The target is the computationally designed protein 2DS25.1: DEEEIQKAIEELLRKGVSEEEAAIIIVQRFNVAVVVVVQDERQAKHISEYIRRYIPEADVILFANIVVIKVETHELRKRVWEAAQKAY

The starting binder is a nanobody (VHH): EVQLVESGGGLVQPGGSLRLSCAASGRGVTILQMAWFRQAPGQEREFVAGIELLYGKTLYADSVRGRFTNSRDNSKNTLYLQMNSLRAEDTAVYYCAATGFWDVDSLGEPELYQYWGQGTLVTVSS

Predicted complex (target, then binder):
């Protein structure tokens, strides 16, 4: 799943799709729940590490300044929103 | 920090129109979704309209579909709500909300939104 998503992102980038557009296409194609886009890659890395630690159930893909987060339940989705807000 | 400032509220007769504006300013998160909520006296806050800002996908509450339109000014981080064919039941304080999360399945969920304006009053009355 994570490998499949990674390959799809690489394909889109090779075709000239912007990183932000690629993330949105991936969300729609793979039913990924939450995307966070920040202005700098260090902040994205910090958020991704915080989510992985705080919500181990989450699948987290860090992609330049974009964090893609998939969780199985709506309750976990709310926890992702809360955790990402705190990680700022 | 991100600040949201609503404007455009006022008194209007039934059948009239108003355009609300929400200007987003400040630093931090890239804003990816914005929405309008409203609250009438004695009622719970309700979702009115939302938009995700990458592709422009919109969602509307059933009570306003066909009458209200979200749009944005790409150059200014400004969200507009065009309200046509206004009715007495549209009377409420309208709040702008924004988030740096992109989660289109949750456009109508208040908990998704990190930032809120102070609100602008819309009164529809003869």
């Amino acid at each position: 799943d994570e490998e499949e998503i990674q390959k799809a992102i690489e394909e889109l980038l090779r075709k000239g799709v912007s990183e932000e557009e690629a993330a949105i296409i991936i969300v729609q194609r793979f039913n990924v729940a939450v995307v966070v886009v920040v202005q700098d890659e260090r902040q994205a890395k910090h958020i991704s590490e915080y989510i992985r630690r705080y919500i181990p159930e989450a699948d987290v893909i860090l992609f330049a300044n974009i964090v893609v987060i998939k969780v199985e339940t709506h309750e976990l989705r709310k926890r992702v929103w809360e955790a990402a807000q705190k990680a700022y | 920090e991100v600040q949201l400032v609503e404007s455009g509220g006022g008194l209007v007769q039934p059948g009239g129109s108003l355009r609300l504006s929400c200007a987003a300013s400040g630093r931090g998160v890239t804003i990816l979704q914005m929405a309008w909520f409203r609250q009438a006296p004695g009622q719970e806050r309700e979702f009115v309209a939302g938009i995700e800002l990458l592709y422009g996908k919109t969602l509307y509450a059933d009570s306003v579909r066909g009458r209200f339109t979200n749009s944005r000014d790409n150059s200014k981080n400004t969200l507009y709500l065009q309200m046509n064919s206004l009715r007495a039941e549209d009377t409420a304080v309208y709040y702008c909300a924004a988030t740096g999360f992109w989660d289109v399945d949750s456009l109508g969920e208040p908990e998704l939104y990190q930032y809120w304006g102070q609100g602008t009053l819309v009164t529809v009355s003869s």

The site combines a hydrophobic target strand, Ala33 to Val37, with helices carrying Glu20, Ile24, Arg77, Lys78, Trp81 and Gln85, plus loop residues Gln39 and Tyr88. Numbering is sequential along each chain, not an antibody scheme, and residues below are the binder's unless labelled as target. All the structures and binding effects here are computed predictions, not bench measurements.

Trial 1 combines p.Leu54Phe in CDR2 with p.Trp102Arg, p.Asp103Asn and p.Leu112Asn in CDR3, and computed binding goes down. Neither the start nor the variant docks convincingly, so contacts cannot say why. The start remains the working design.

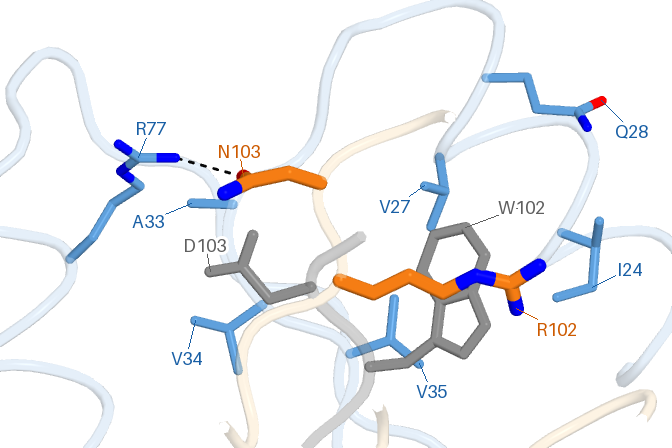
Mutations p.Trp102Arg and p.Asp103Asn with target Val27, Val34 and Arg77; old side chains are gray, new ones orange and target residues blue. Each close-up shows one of several predicted models, with close polar atoms joined by dashes; only those that persist from model to model count as bonds in the text.

Trial 2, p.Asp103Gln with p.Leu112Phe, leaves computed binding about the same. These CDR3 changes remove a charge and add a ring, but there is still no reliable placement to interpret, and neither is kept.

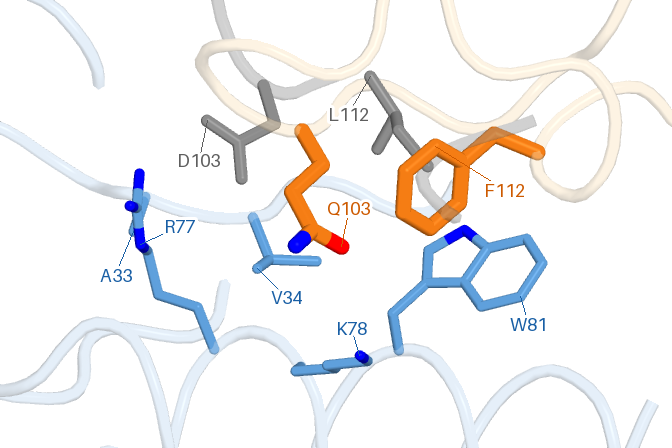
Mutations p.Asp103Gln and p.Leu112Phe with target Arg77, Lys78 and Trp81.

Trial 3 pairs p.Lys57Arg in CDR2 with p.Phe101Ile in CDR3 and is favored by the calculation. A defined complex appears, with Ile101 against target Trp81, Ala84 and Gln85. Arg57 makes no lasting contact, so the likelier explanation is that a branched aliphatic group fits this helix face better than a ring. Both mutations enter the working design.

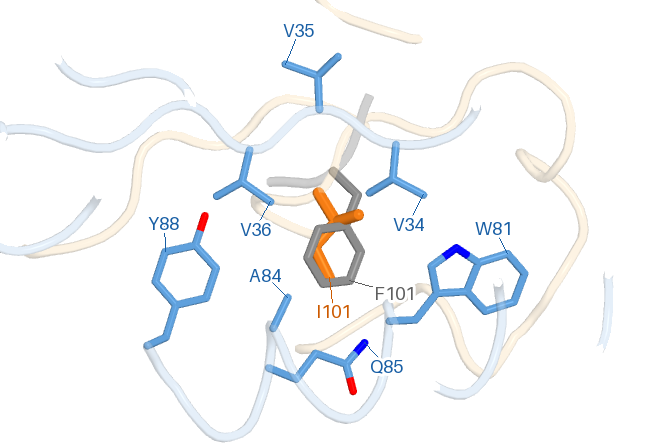
Mutation p.Phe101Ile with target Trp81, Ala84 and Gln85.

Trial 4, p.Gly100Asn and p.Gln114Leu in CDR3, is computed to be roughly neutral. Asn100 hydrogen bonds to the backbone of target Val37, while Leu114 covers target Gln85 and Tyr88 as glutamine did. Losses elsewhere, including Glu111's salt bridge to target Lys78, may cancel any gain. The working design stands.

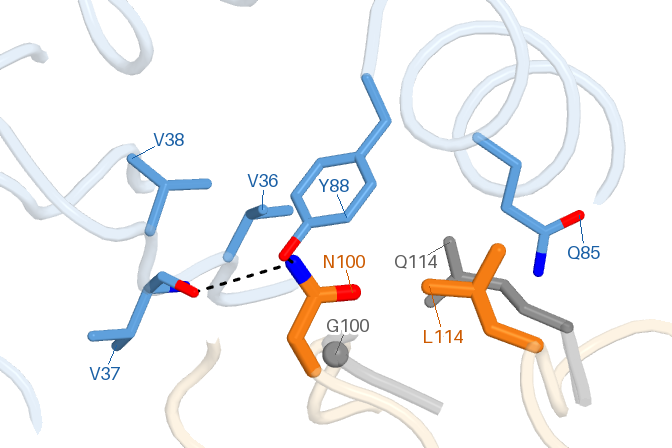
Mutations p.Gly100Asn and p.Gln114Leu with target Val37, Gln85 and Tyr88.

Trial 5 makes p.Glu111Ser and p.Tyr113Phe in CDR3, giving what is expected to be a weaker binder. Glu111 reached target Lys78, Trp81 and Gln85, and serine holds none of them. Tyr113 only grazed target Gln85, though its hydroxyl could matter to the loop's shape. Both mutations are dropped.

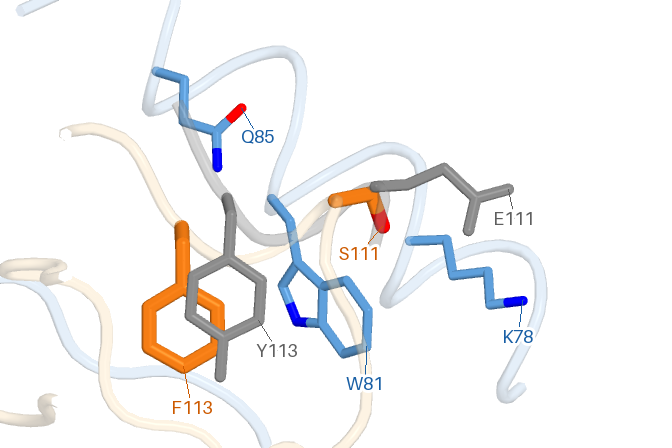
Mutations p.Glu111Ser and p.Tyr113Phe with target Lys78, Trp81 and Gln85.

Trial 6 combines p.Gly28Tyr, p.Thr30Asn and p.Leu32Tyr in CDR1 with p.Asp103Arg, and is strongly disfavored by the calculation. The binder no longer settles on the site. Asp103 paired with target Arg77 and hydrogen bonded to target Trp81, so arginine plausibly turns attraction into repulsion. Tyrosine may also crowd target Val37, where Leu32 rested.

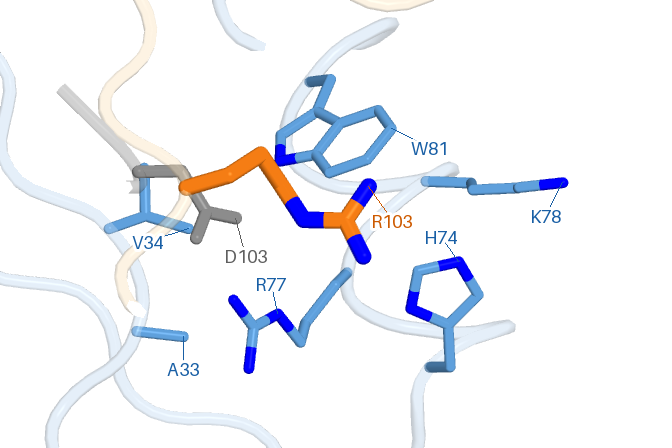
Mutation p.Asp103Arg, overlaid on the earlier pose, with target Arg77 and Trp81.

In trial 7, p.Gly28Leu and p.Gly100Ile send computed binding up. Gly100 offered only a backbone hydrogen bond to target Tyr88, whereas isoleucine lies against that ring and target Val36, probably filling a hydrophobic gap. Leu28's backbone now bonds to the same tyrosine, and Glu109 gains a hydrogen bond to target His74. Both mutations are carried forward.

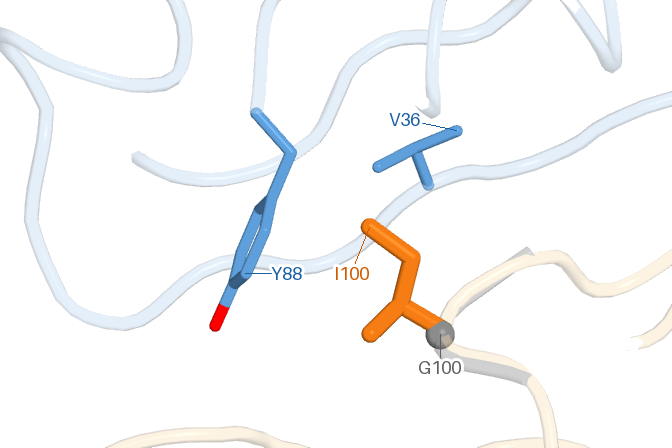
Mutation p.Gly100Ile with target Val36 and Tyr88.

Trial 8, p.Thr30Ile in CDR1 with p.Ser106Asp in CDR3, is computed to be very unfavorable. No dependable complex remains. Ser106 lay against target Trp81, where a carboxylate may be costly to bury. Thr30 only brushed target Val37 and Gln39, but its replacement could share the blame.

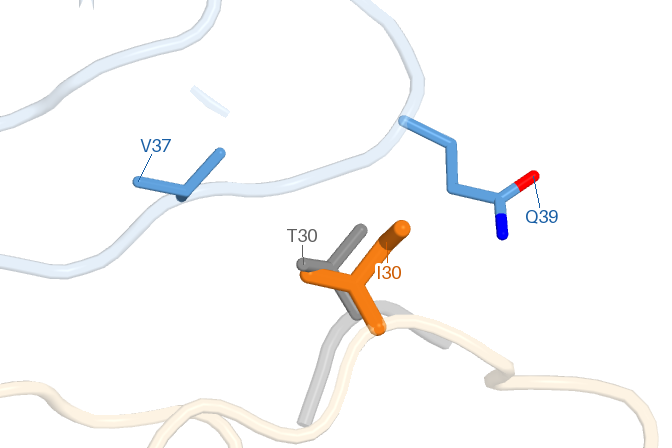
Mutation p.Thr30Ile, overlaid on the earlier pose, with target Val37 and Gln39.

Trial 9 puts p.Thr30Arg and p.Ser106Gly at the same positions, and the result is expected to be a stronger binder. Arg30 forms a salt bridge with target Glu20 and leans on target Val37, a natural fit for a long chain with a charged tip. Gly106 largely withdraws from target Trp81, while Asp105 gains packing against target Arg77. This becomes the working design.

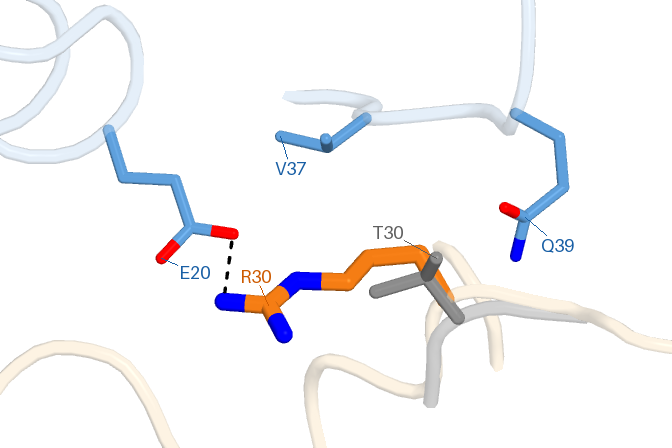
Mutation p.Thr30Arg with target Glu20, Val37 and Gln39.

With p.Ile101Arg and p.Asp105Thr in trial 10, computed binding goes down sharply. The docking becomes uncertain, and either CDR3 change could be responsible: one puts a charge where isoleucine nestled against target Trp81 and Ala84, and the other removes a salt bridge to target Arg77.

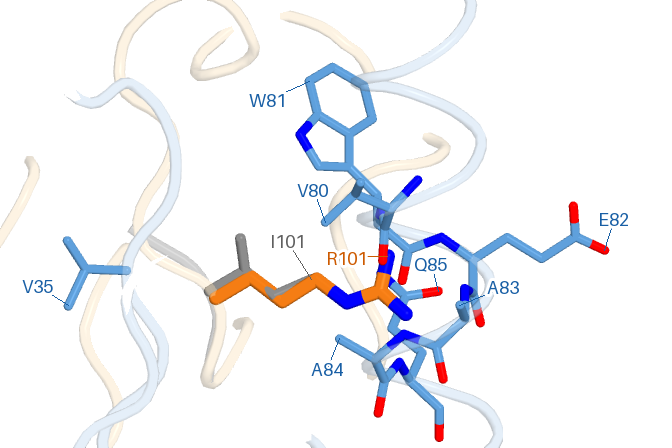
Mutation p.Ile101Arg, overlaid on the earlier pose, with target Trp81, Ala84 and Gln85.

Trial 11, p.Leu28Lys with p.Ile101Ser, is disfavored by the calculation. Lys28 keeps the backbone hydrogen bond that Leu28 now makes to target Gln39, but not its packing. Ser101 loses target Trp81 and Gln85 and only skims the strand, suggesting that serine is too small and polar for this space.

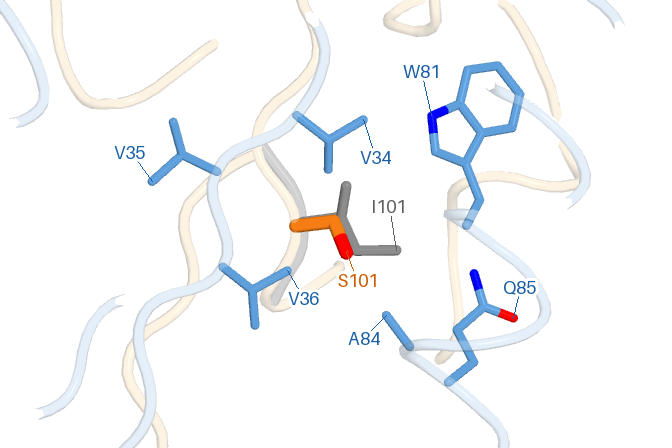
Mutation p.Ile101Ser with target Val36, Trp81, Ala84 and Gln85.

Trial 12 makes p.Arg30Thr and p.Ile100Asn, a pair computed to be unfavorable. Thr30 still touches target Val37 but gives up the salt bridge to target Glu20. Asn100 trades packing against target Val36 for hydrogen bonds to the strand's backbone, which apparently do not repay the combined losses.

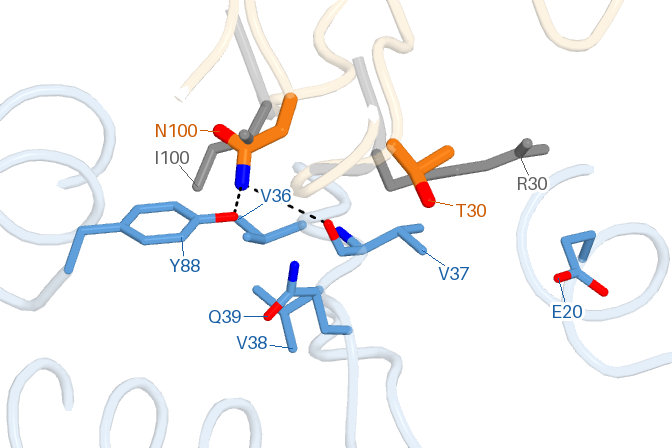
Mutations p.Ile100Asn and p.Arg30Thr with target Glu20, Val36, Val37 and Tyr88.

Trial 13, p.Leu28Asn with p.Tyr113Arg, is expected to give a much weaker binder. Position 28 loses its backbone bond to target Gln39, and position 113 its faint touch on target Gln85. That seems too little to explain the drop, but Glu109 also lets go of target His74 and Lys78, hinting that CDR3 shifts.

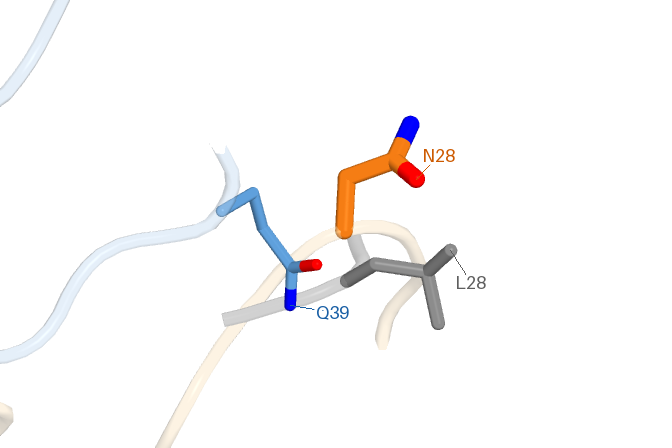
Mutation p.Leu28Asn with target Gln39.

Trial 14 introduces p.Leu54Asn and p.Ile100Asp, and the calculation disfavors them heavily. Asn54 still meets target Ile24, though with a polar group. Asp100 hydrogen bonds to target Tyr88 but leaves target Val36, as does Leu32. Placing a charge in this greasy patch is a likely cost.

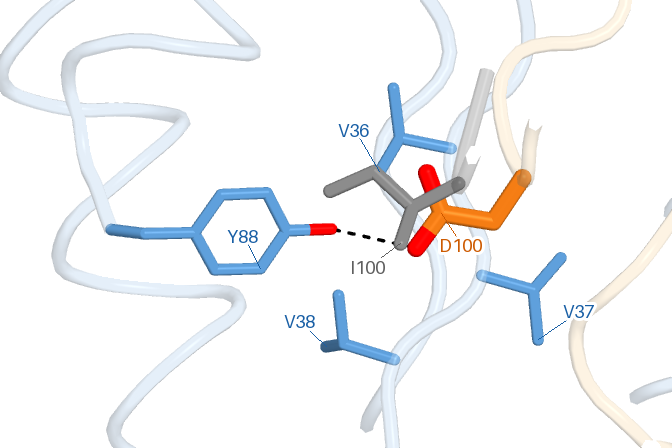
Mutation p.Ile100Asp with target Val36, Val37 and Tyr88.

In trial 15, p.Arg30Thr and p.Ile100Gly restore two starting residues, and computed binding goes down. The salt bridge to target Glu20 disappears, as does position 100's packing against target Val36 and Tyr88. As in trial 12, this supports Arg30 and Ile100 together without separating their contributions. The working design is still that of trial 9.

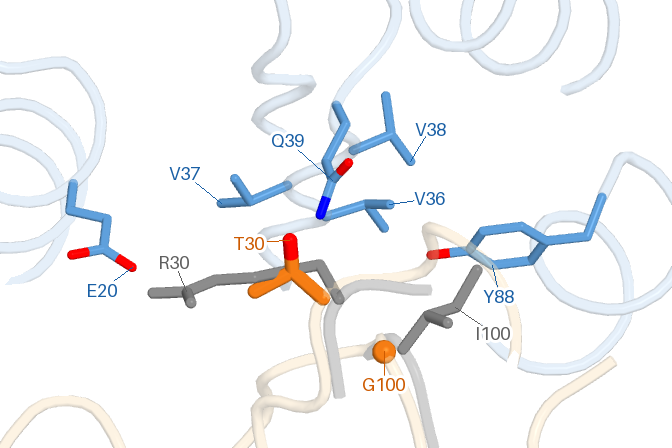
Mutations p.Ile100Gly and p.Arg30Thr with target Glu20, Val36 and Tyr88.

Trial 16, p.Asp103Leu with p.Asp105Ala, is computed to be highly unfavorable. Both aspartates formed salt bridges with target Arg77, and without them the binder has no trustworthy placement. Hydrophobic side chains seem unable to replace that charge pairing, even beside target Trp81.

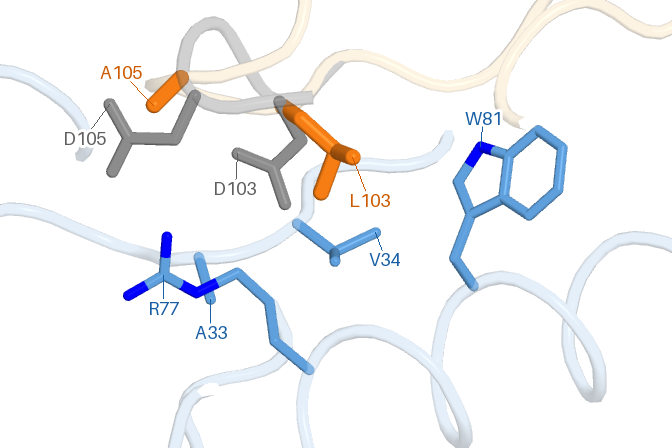
Mutations p.Asp103Leu and p.Asp105Ala, overlaid on the earlier pose, with target Arg77 and Trp81.

Trial 17 combines p.Leu28Gly and p.Gln33Ser in CDR1 with p.Glu111Gly and p.Gln114Leu in CDR3, and computed binding goes up by a large margin. Leu114 reaches target Tyr88 as well as Gln85. Gly111 leaves target Trp81 but keeps its backbone bond to target Gln85, which serine lost in trial 5. Gly28 hardly meets target Gln39, and position 33 has no stable contact before or after.

Nearby, Ile100 gains a backbone hydrogen bond to target Val37, and Ile101 and Trp102 pick up target Val36 and Val34 respectively, although some other packing is lost. Smaller side chains may let CDR3 sit better along the strand, but no single mutation can take the credit, and p.Gln114Leu was part of a neutral pair in trial 4. All four are kept.

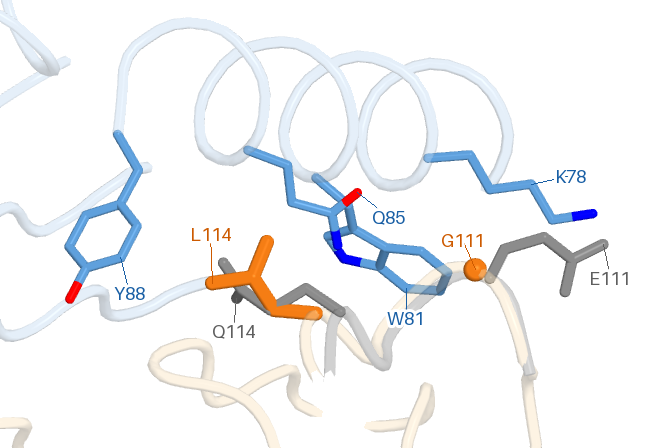
Mutations p.Glu111Gly and p.Gln114Leu with target Trp81, Gln85 and Tyr88.

The best design overall is that of trial 17, which has a confidently modelled interface and is expected to bind far more strongly than the start. It carries p.Thr30Arg, p.Gln33Ser, p.Lys57Arg, p.Gly100Ile, p.Phe101Ile, p.Ser106Gly, p.Glu111Gly and p.Gln114Leu.

Its sequence is: EVQLVESGGGLVQPGGSLRLSCAASGRGVRILSMAWFRQAPGQEREFVAGIELLYGRTLYADSVRGRFTNSRDNSKNTLYLQMNSLRAEDTAVYYCAATIIWDVDGLGEPGLYLYWGQGTLVTVSS

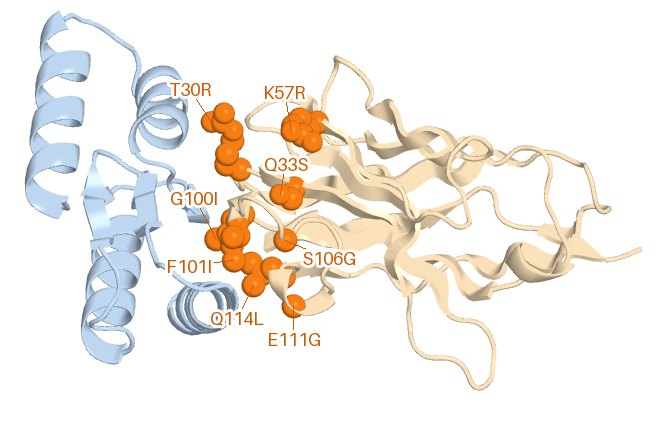
The final complex, with the target pale blue, the binder pale orange and side chains that differ from the start as orange spheres.

Against this target, the predictions favor a CDR3 that pairs with the exposed strand, the backbones of Ile100, Trp102 and Val104 bonding to target Val37, Val35 and Ala33. They favor branched hydrophobic side chains at 100 and 101, between that strand and target Trp81 and Tyr88, along with acids at 103 and 105 near target Arg77 and arginine at 30 facing target Glu20. Around this core, Leu32 covers the strand, Leu54 and Tyr55 cover target Ile24, Leu112 and Leu114 lie against target Trp81 and Tyr88, and glycine is accommodated at 28, 106 and 111.

The calculation disfavors designs with a charge at 100 or 101, serine at 101, a basic or hydrophobic residue at 103, an acid at 106, or a replacement for Tyr113. Since every trial changes several residues, each of these preferences is an inference from mutations made together.